An antibody Fv against a Methanomicrobiales protein adenylyltransferase

An aspartate, set in a helix between a glutamate and a leucine, marked the site on this Methanomicrobiales protein adenylyltransferase where the starting antibody Fv was modelled. All structures and effects below came from prediction, and none was measured.

Target: MVSIAVTTIIRKGRGGEDLRRLEEHLTILRESFGVRRIGIFGSVARGEETPASDIDILVEFARGRATFQNFMSLIAYLEDLFGRKVDVVTTGGIDPYLRPYTLREVIWCEA

Starting design: VH: QVQLQESGPGLVAPSQSLSITCTVSGFELDNYSMNWVRQPPGKGLEWLGMITRSGNTLYNSALKSRLSISKDNSKSQVFLKMNSLHTDDTARYYCARMSIHDGAYWGQGTTLTVSS VL: DIVLTQSPASLSASVGETVTITCRASGNVGIGLAWYQQKQGKSPQLLVYSRSKLHDGVPSRFSGSGSGTQYSLKINSLQPEDFGSYYCQHRGFIPYTFGGGTKLEIK

Numbering runs sequentially along each chain, without an antibody scheme. Binder residues are labelled heavy or light, and all others belong to the target. Initially, heavy CDR3 met that aspartate, Asp80, heavy CDR2 spanned Met72 to Arg84, and light CDR3 lay against Ser32, Phe33, Gln69 and Ser73.

Trial 1. The predicted binding verdict on heavy Asn56→Arg + light Gly92→Lys was much worse. Heavy Asn56 in CDR2 had rested on Met72, and light Gly92 in CDR3 had grazed Phe33 and Tyr77. The variant gave no reliable pose. A lysine may have fitted poorly beside those aromatic rings, but neither mutation was isolated, and the starting sequence remained the working design.

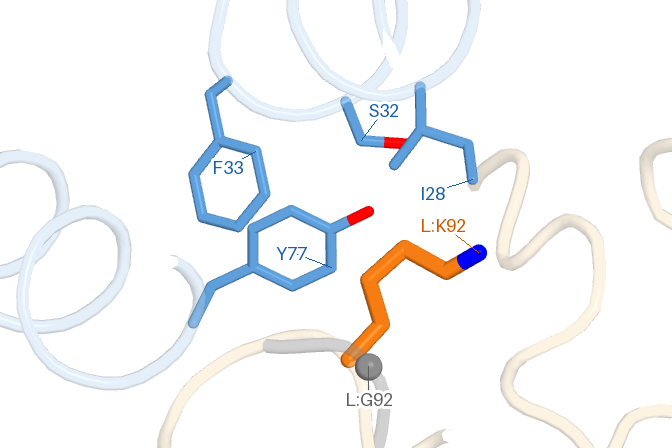
Light Gly92→Lys near target Ile28, Ser32, Phe33 and Tyr77, with the old side chain gray, the new one orange and target residues blue. These views use one predicted model apiece and draw its polar contacts as dashes; the description keeps to bonds found in a majority of the models.

Trial 2. In the heavy Arg53→Ile variant, predicted recognition of the target was far better. The CDR2 arginine had lain against Glu79 and Arg84, hydrogen bonding to the latter's backbone. Isoleucine packed against both and Gly83, while the backbone at heavy Ile53 and Ser54 bonded to Glu79. A compact, uncharged side chain probably seated the loop better and avoided repulsion from Arg84. This became the working design.

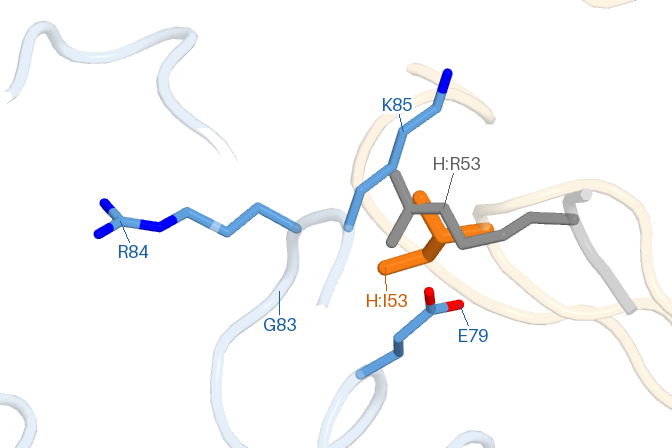
Heavy Arg53→Ile beside target Glu79, Gly83, Arg84 and Lys85.

Trial 3. After heavy Asn56→Arg + light Phe93→Leu, the modelled interface was plausibly more stable. Heavy Arg56 reached beyond Met72 to Ile75, presumably using its long hydrocarbon stem. In CDR3, light Leu93 kept Phe33 and traded Asn70 and Ser73 for Ser32. Both were carried forward, with the credit unresolved. Tolerance of the arginine here cast suspicion on the lysine in trial 1.

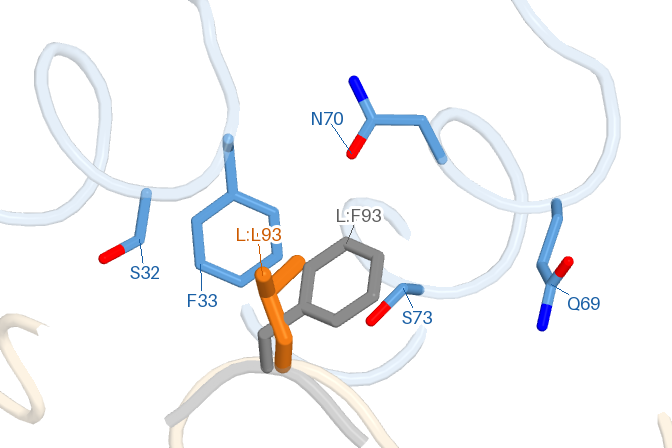
Light Phe93→Leu among target Ser32, Phe33, Gln69, Asn70 and Ser73.

Trial 4. The takeaway for heavy His101→Met + light Gly92→Phe was that predicted binding deteriorated. Heavy Met101 in CDR3 kept the histidine's contact with Leu81. Light Phe92 packed against Ile28, Ser32, Phe33 and Tyr77, but neighbouring light Leu93 lost Ser32. Filling the space left by glycine may have strained the loop. Neither mutation was kept.

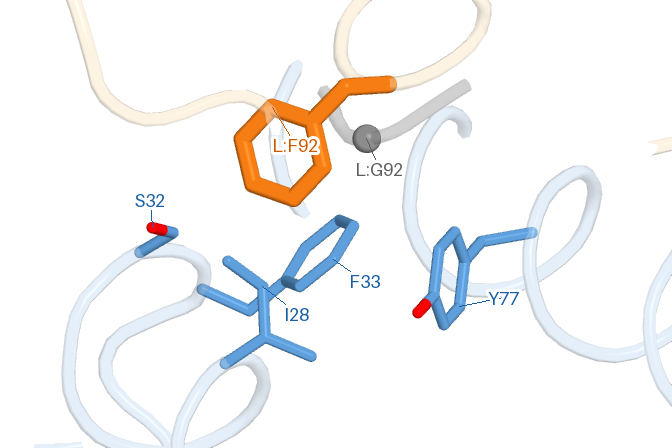
Light Gly92→Phe facing target Ile28, Ser32, Phe33 and Tyr77.

Trial 5. Heavy Ile53→His + light Tyr96→Phe appeared detrimental to predicted binding. Histidine retained Glu79 and Arg84 but lost Gly83, and the loop's backbone hydrogen bonds to Glu79 disappeared, suggesting that a flat ring fitted less well than isoleucine. Without its hydroxyl, light residue 96 in CDR3 lost its faint contact with Ala76 and Tyr77. The pair was dropped.

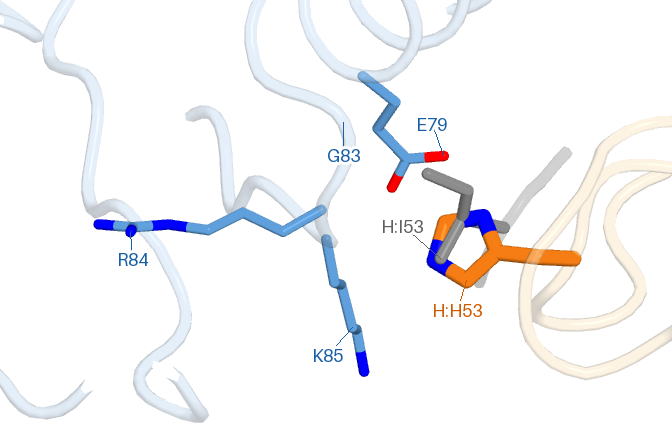
Heavy Ile53→His beside target Glu79, Gly83, Arg84 and Lys85.

Trial 6. Heavy Arg56→Gly + heavy Ser99→Asn disfavored binding in the model. Glycine left nothing to cover Met72 and Ile75. In CDR3, heavy Asn99 pressed closer to Asp80 than serine had, but heavy Ile100 lost its packing and backbone hydrogen bond there. Either loss could have mattered, and the working design stood.

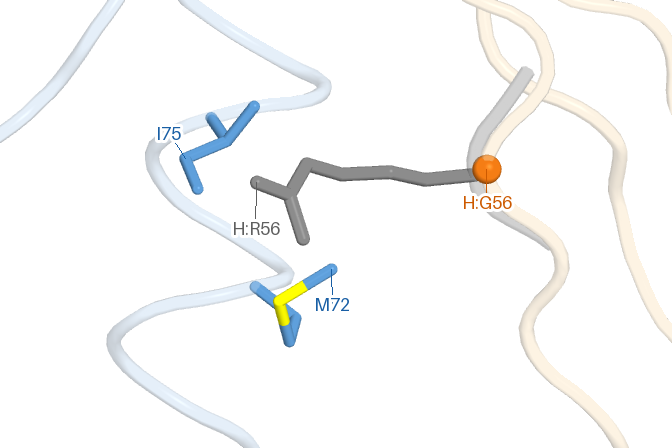
Heavy Arg56→Gly near target Met72 and Ile75.

Trial 7. For heavy Met98→Ile + light Tyr96→Ala, the computed binding verdict was worse. Heavy residue 98 in CDR3 only brushed Asp80 in either form, and light Ala96 gave up the tyrosine's marginal contacts. Hydrogen bonds to Gly83 and His25 appeared elsewhere, so the contacts did not explain the decline. Both mutations were discarded.

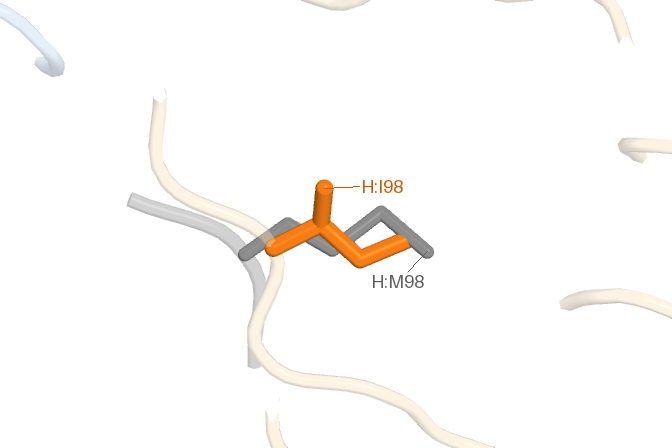
Heavy Met98→Ile, with no target residue close enough to be drawn.

Trial 8. The light Gly30→Asn + light Gly32→Leu variant was predicted to recognize the target better. These CDR1 glycines had offered little beyond a brush with Ile28. Light Asn30 now lay against Glu31 and hydrogen bonded to Ser32, as light Asn28 lost its bonds to them. Light Leu32 covered Ile28 and Tyr77. Matching an amide to the polar edge and a leucine to the hydrophobic patch probably helped, and both entered the working design.

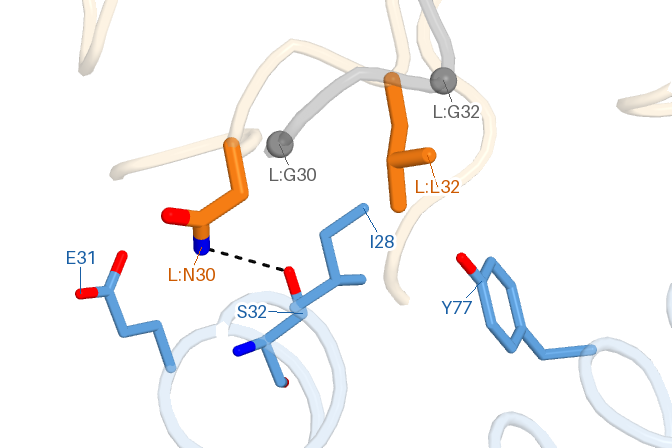
Light Gly30→Asn + light Gly32→Leu near target Ile28, Glu31, Ser32 and Tyr77, with the old binder laid onto the new pose.

Trial 9. With light Leu32→Tyr + light Tyr96→Asp, the modelled interface was plausibly less stable. Tyrosine reached the same Ile28 and Tyr77 as leucine, while light Asp96 made no lasting contact. Light Asn30 lost its bond to Ser32, and light Leu93 left Gln69 and Asn70. The larger ring or the new charge may have shifted these loops, and neither was retained.

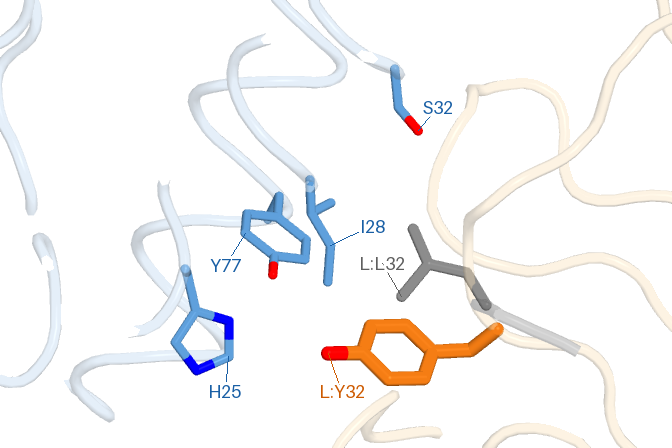
Light Leu32→Tyr near target His25, Ile28, Ser32 and Tyr77.

Trial 10. The takeaway for heavy Ser54→Glu + light Leu93→Ser was a steep fall in predicted binding. Heavy Ser54 had bonded to Glu79 through both backbone and hydroxyl and rested on Lys85, while light Leu93 had covered Phe33, Gln69 and Asn70. No dependable pose emerged. Placing an acid beside Glu79 and removing hydrophobic cover were both plausible causes. The pair was rejected.

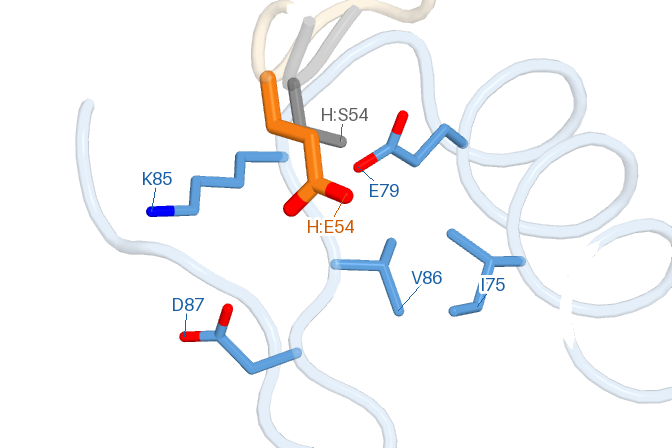
Heavy Ser54→Glu near target Ile75, Glu79, Lys85, Val86 and Asp87.

Trial 11. Heavy Arg56→Asp appeared inconsequential for predicted binding. Aspartate kept Met72 but lost Ile75, and some packing on Ala76, Asp80 and Leu81 went too. Tolerance of a charge reversal suggested that neither the positive charge nor the reach to Ile75 was essential. Arginine stayed in the working design.

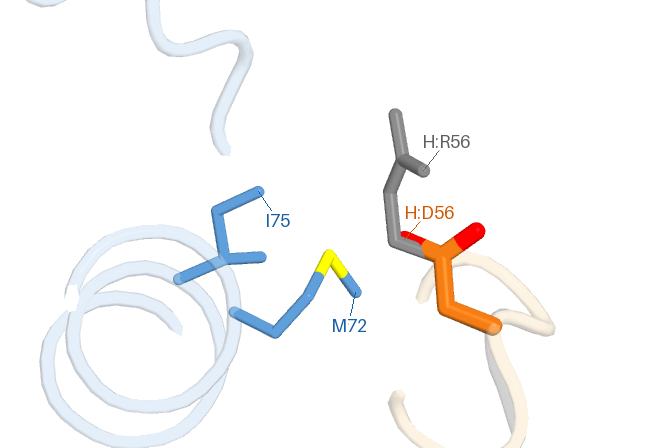
Heavy Arg56→Asp beside target Met72 and Ile75.

Trial 12. Heavy Ile100→Leu + light Tyr96→Arg was predicted to disfavor binding. Leucine kept Tyr77 and Asp80 but lost Leu81 and the backbone bond to Asp80. Light Arg96 formed a salt bridge with Asp80, while light Leu93 left Gln69 and Asn70. The added charge pair apparently did not offset the disturbance, and neither mutation was adopted.

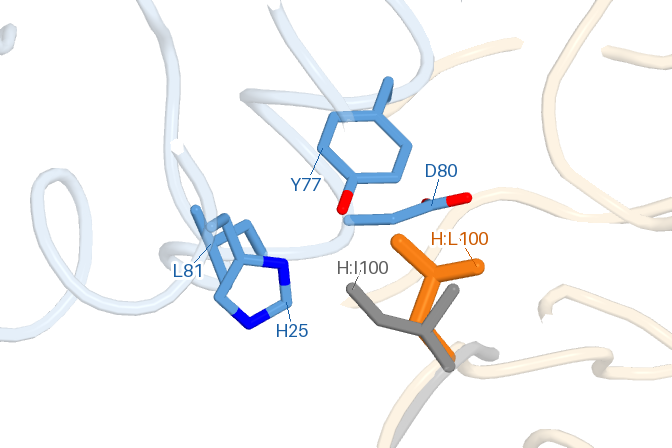
Heavy Ile100→Leu among target His25, Tyr77, Asp80 and Leu81.

Trial 13. The predicted verdict on heavy Ser54→Asp + light Ile31→Val was far poorer binding. Aspartate formed a salt bridge with Lys85 but replaced the serine's hydrogen bonds to Glu79 with a close like charge. Heavy Arg56 left Met72 and Ile75 to pair with Glu79, and the shorter light Val31 in CDR1 only skimmed Ile28. Together with trial 10, this suggested that acids suited heavy position 54 badly, though neither was tested alone. The working design stood.

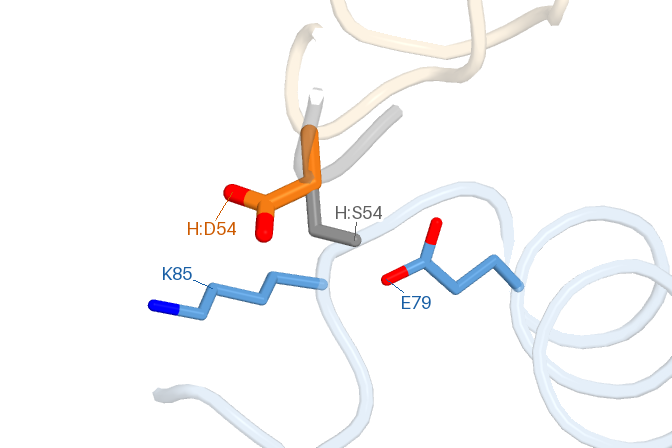
Heavy Ser54→Asp near target Glu79 and Lys85.

Trial 14. In the heavy Leu58→Phe + light Leu93→Tyr variant, computed recognition was poorer. Heavy Phe58 in CDR2 met Met72 as leucine had, but heavy Met50 lost Ala76. Light Tyr93 kept only Asn70, giving up Phe33 and Gln69. The rings may have been too bulky for these spots, and both leucines stayed.

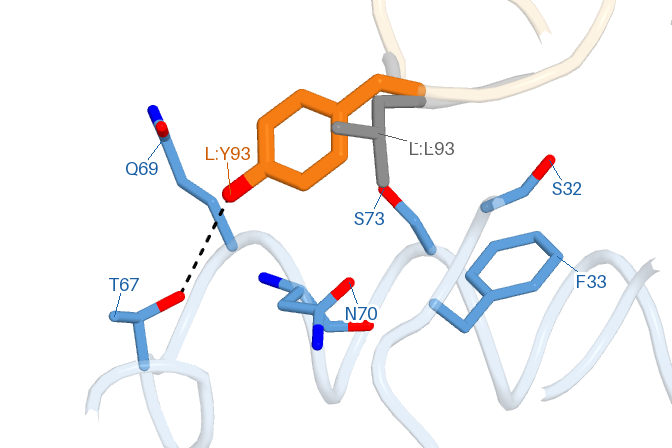
Light Leu93→Tyr near target Ser32, Phe33, Gln69, Asn70 and Ser73.

Trial 15. After heavy His101→Leu + light Arg91→Tyr, the modelled interface was plausibly as stable as before. Leucine packed on Leu81, which histidine had only grazed, while light Tyr91 in CDR3 forfeited the arginine's salt bridge to Asp80. Either the effects cancelled or both were small. The working design was unchanged.

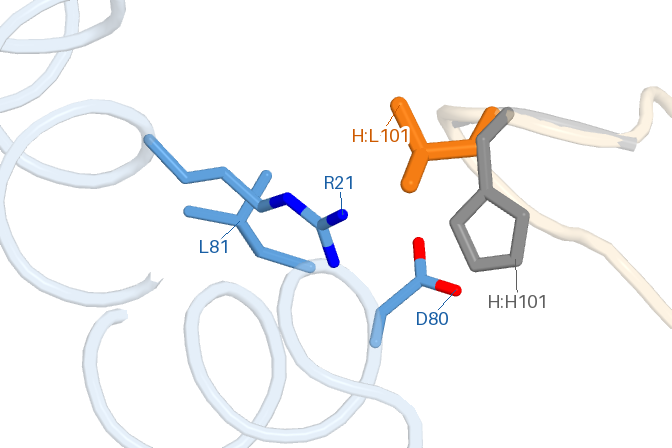
Heavy His101→Leu near target Arg21, Asp80 and Leu81.

Trial 16. The takeaway for heavy His101→Phe + light Asn30→Asp was that predicted binding held steady. Phenylalanine spread over His25, Tyr77, Asp80 and Leu81, while heavy Ile100 lost packing on the last two. Light Asp30 gave up the bond to Ser32 and brought a like charge near Glu31. Added packing may have balanced repulsion, and neither mutation was kept.

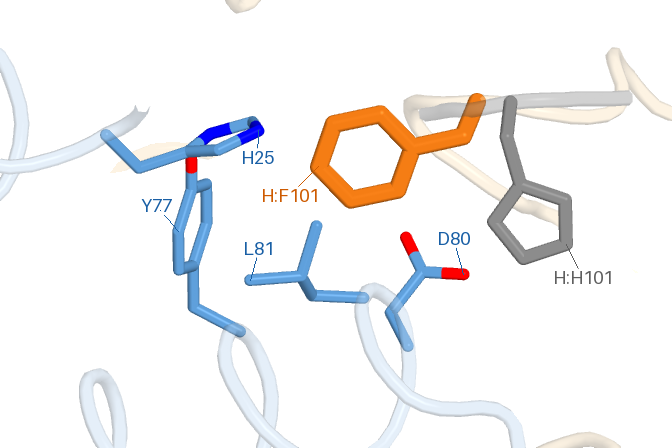
Heavy His101→Phe among target His25, Tyr77, Asp80 and Leu81.

Trial 17. Heavy Ser99→Thr + heavy Ile100→Met appeared to make little difference to predicted binding. Both CDR3 positions lost their hydrogen bonds to Asp80, and methionine packed only on Tyr77. The contacts did not explain this tolerance, which cautioned against blaming those same bonds for earlier declines. The pair was not carried forward.

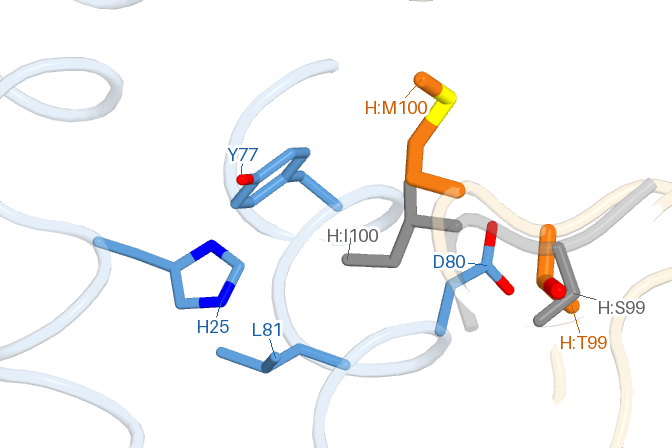
Heavy Ser99→Thr + heavy Ile100→Met near target His25, Tyr77, Asp80 and Leu81.

The best design was the one from trial 8, carrying heavy Arg53→Ile + heavy Asn56→Arg + light Gly30→Asn + light Gly32→Leu + light Phe93→Leu. Its interface was modelled with confidence, and its predicted binding was far better than at the start.

Final design: VH: QVQLQESGPGLVAPSQSLSITCTVSGFELDNYSMNWVRQPPGKGLEWLGMITISGRTLYNSALKSRLSISKDNSKSQVFLKMNSLHTDDTARYYCARMSIHDGAYWGQGTTLTVSS VL: DIVLTQSPASLSASVGETVTITCRASGNVNILLAWYQQKQGKSPQLLVYSRSKLHDGVPSRFSGSGSGTQYSLKINSLQPEDFGSYYCQHRGLIPYTFGGGTKLEIK

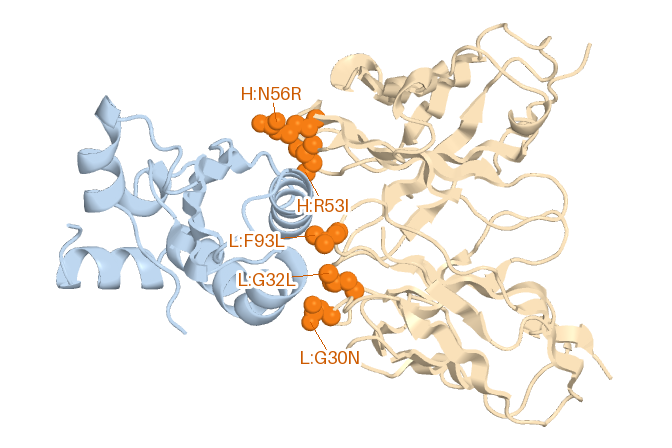
The whole final complex, with the target pale blue, the binder pale orange and side chains that differ from the start as orange spheres.

The predictions favored compact, uncharged residues around Glu79 and the Gly83 to Lys85 loop. Isoleucine at heavy 53 was the only gain traced to a single mutation, and a small hydrogen bond donor, serine, suited heavy 54. They also favored aliphatic cover for the helices, with light Ile31 and Leu32 on Ile28, light Leu32 and heavy Ile100 on Tyr77, and light Leu93 on Phe33. A neutral amide at light 30 suited Glu31 and Ser32. Met72 accepted either charge at heavy 56, and the individual bonds to Asp80 seemed dispensable.

The predictions argued against acids at heavy 54, large side chains in place of light Gly92, serine or tyrosine at light 93, and any tested replacement of light Tyr96, although each warning came from paired mutations. A new salt bridge or extra aromatic packing was no assurance of better predicted binding.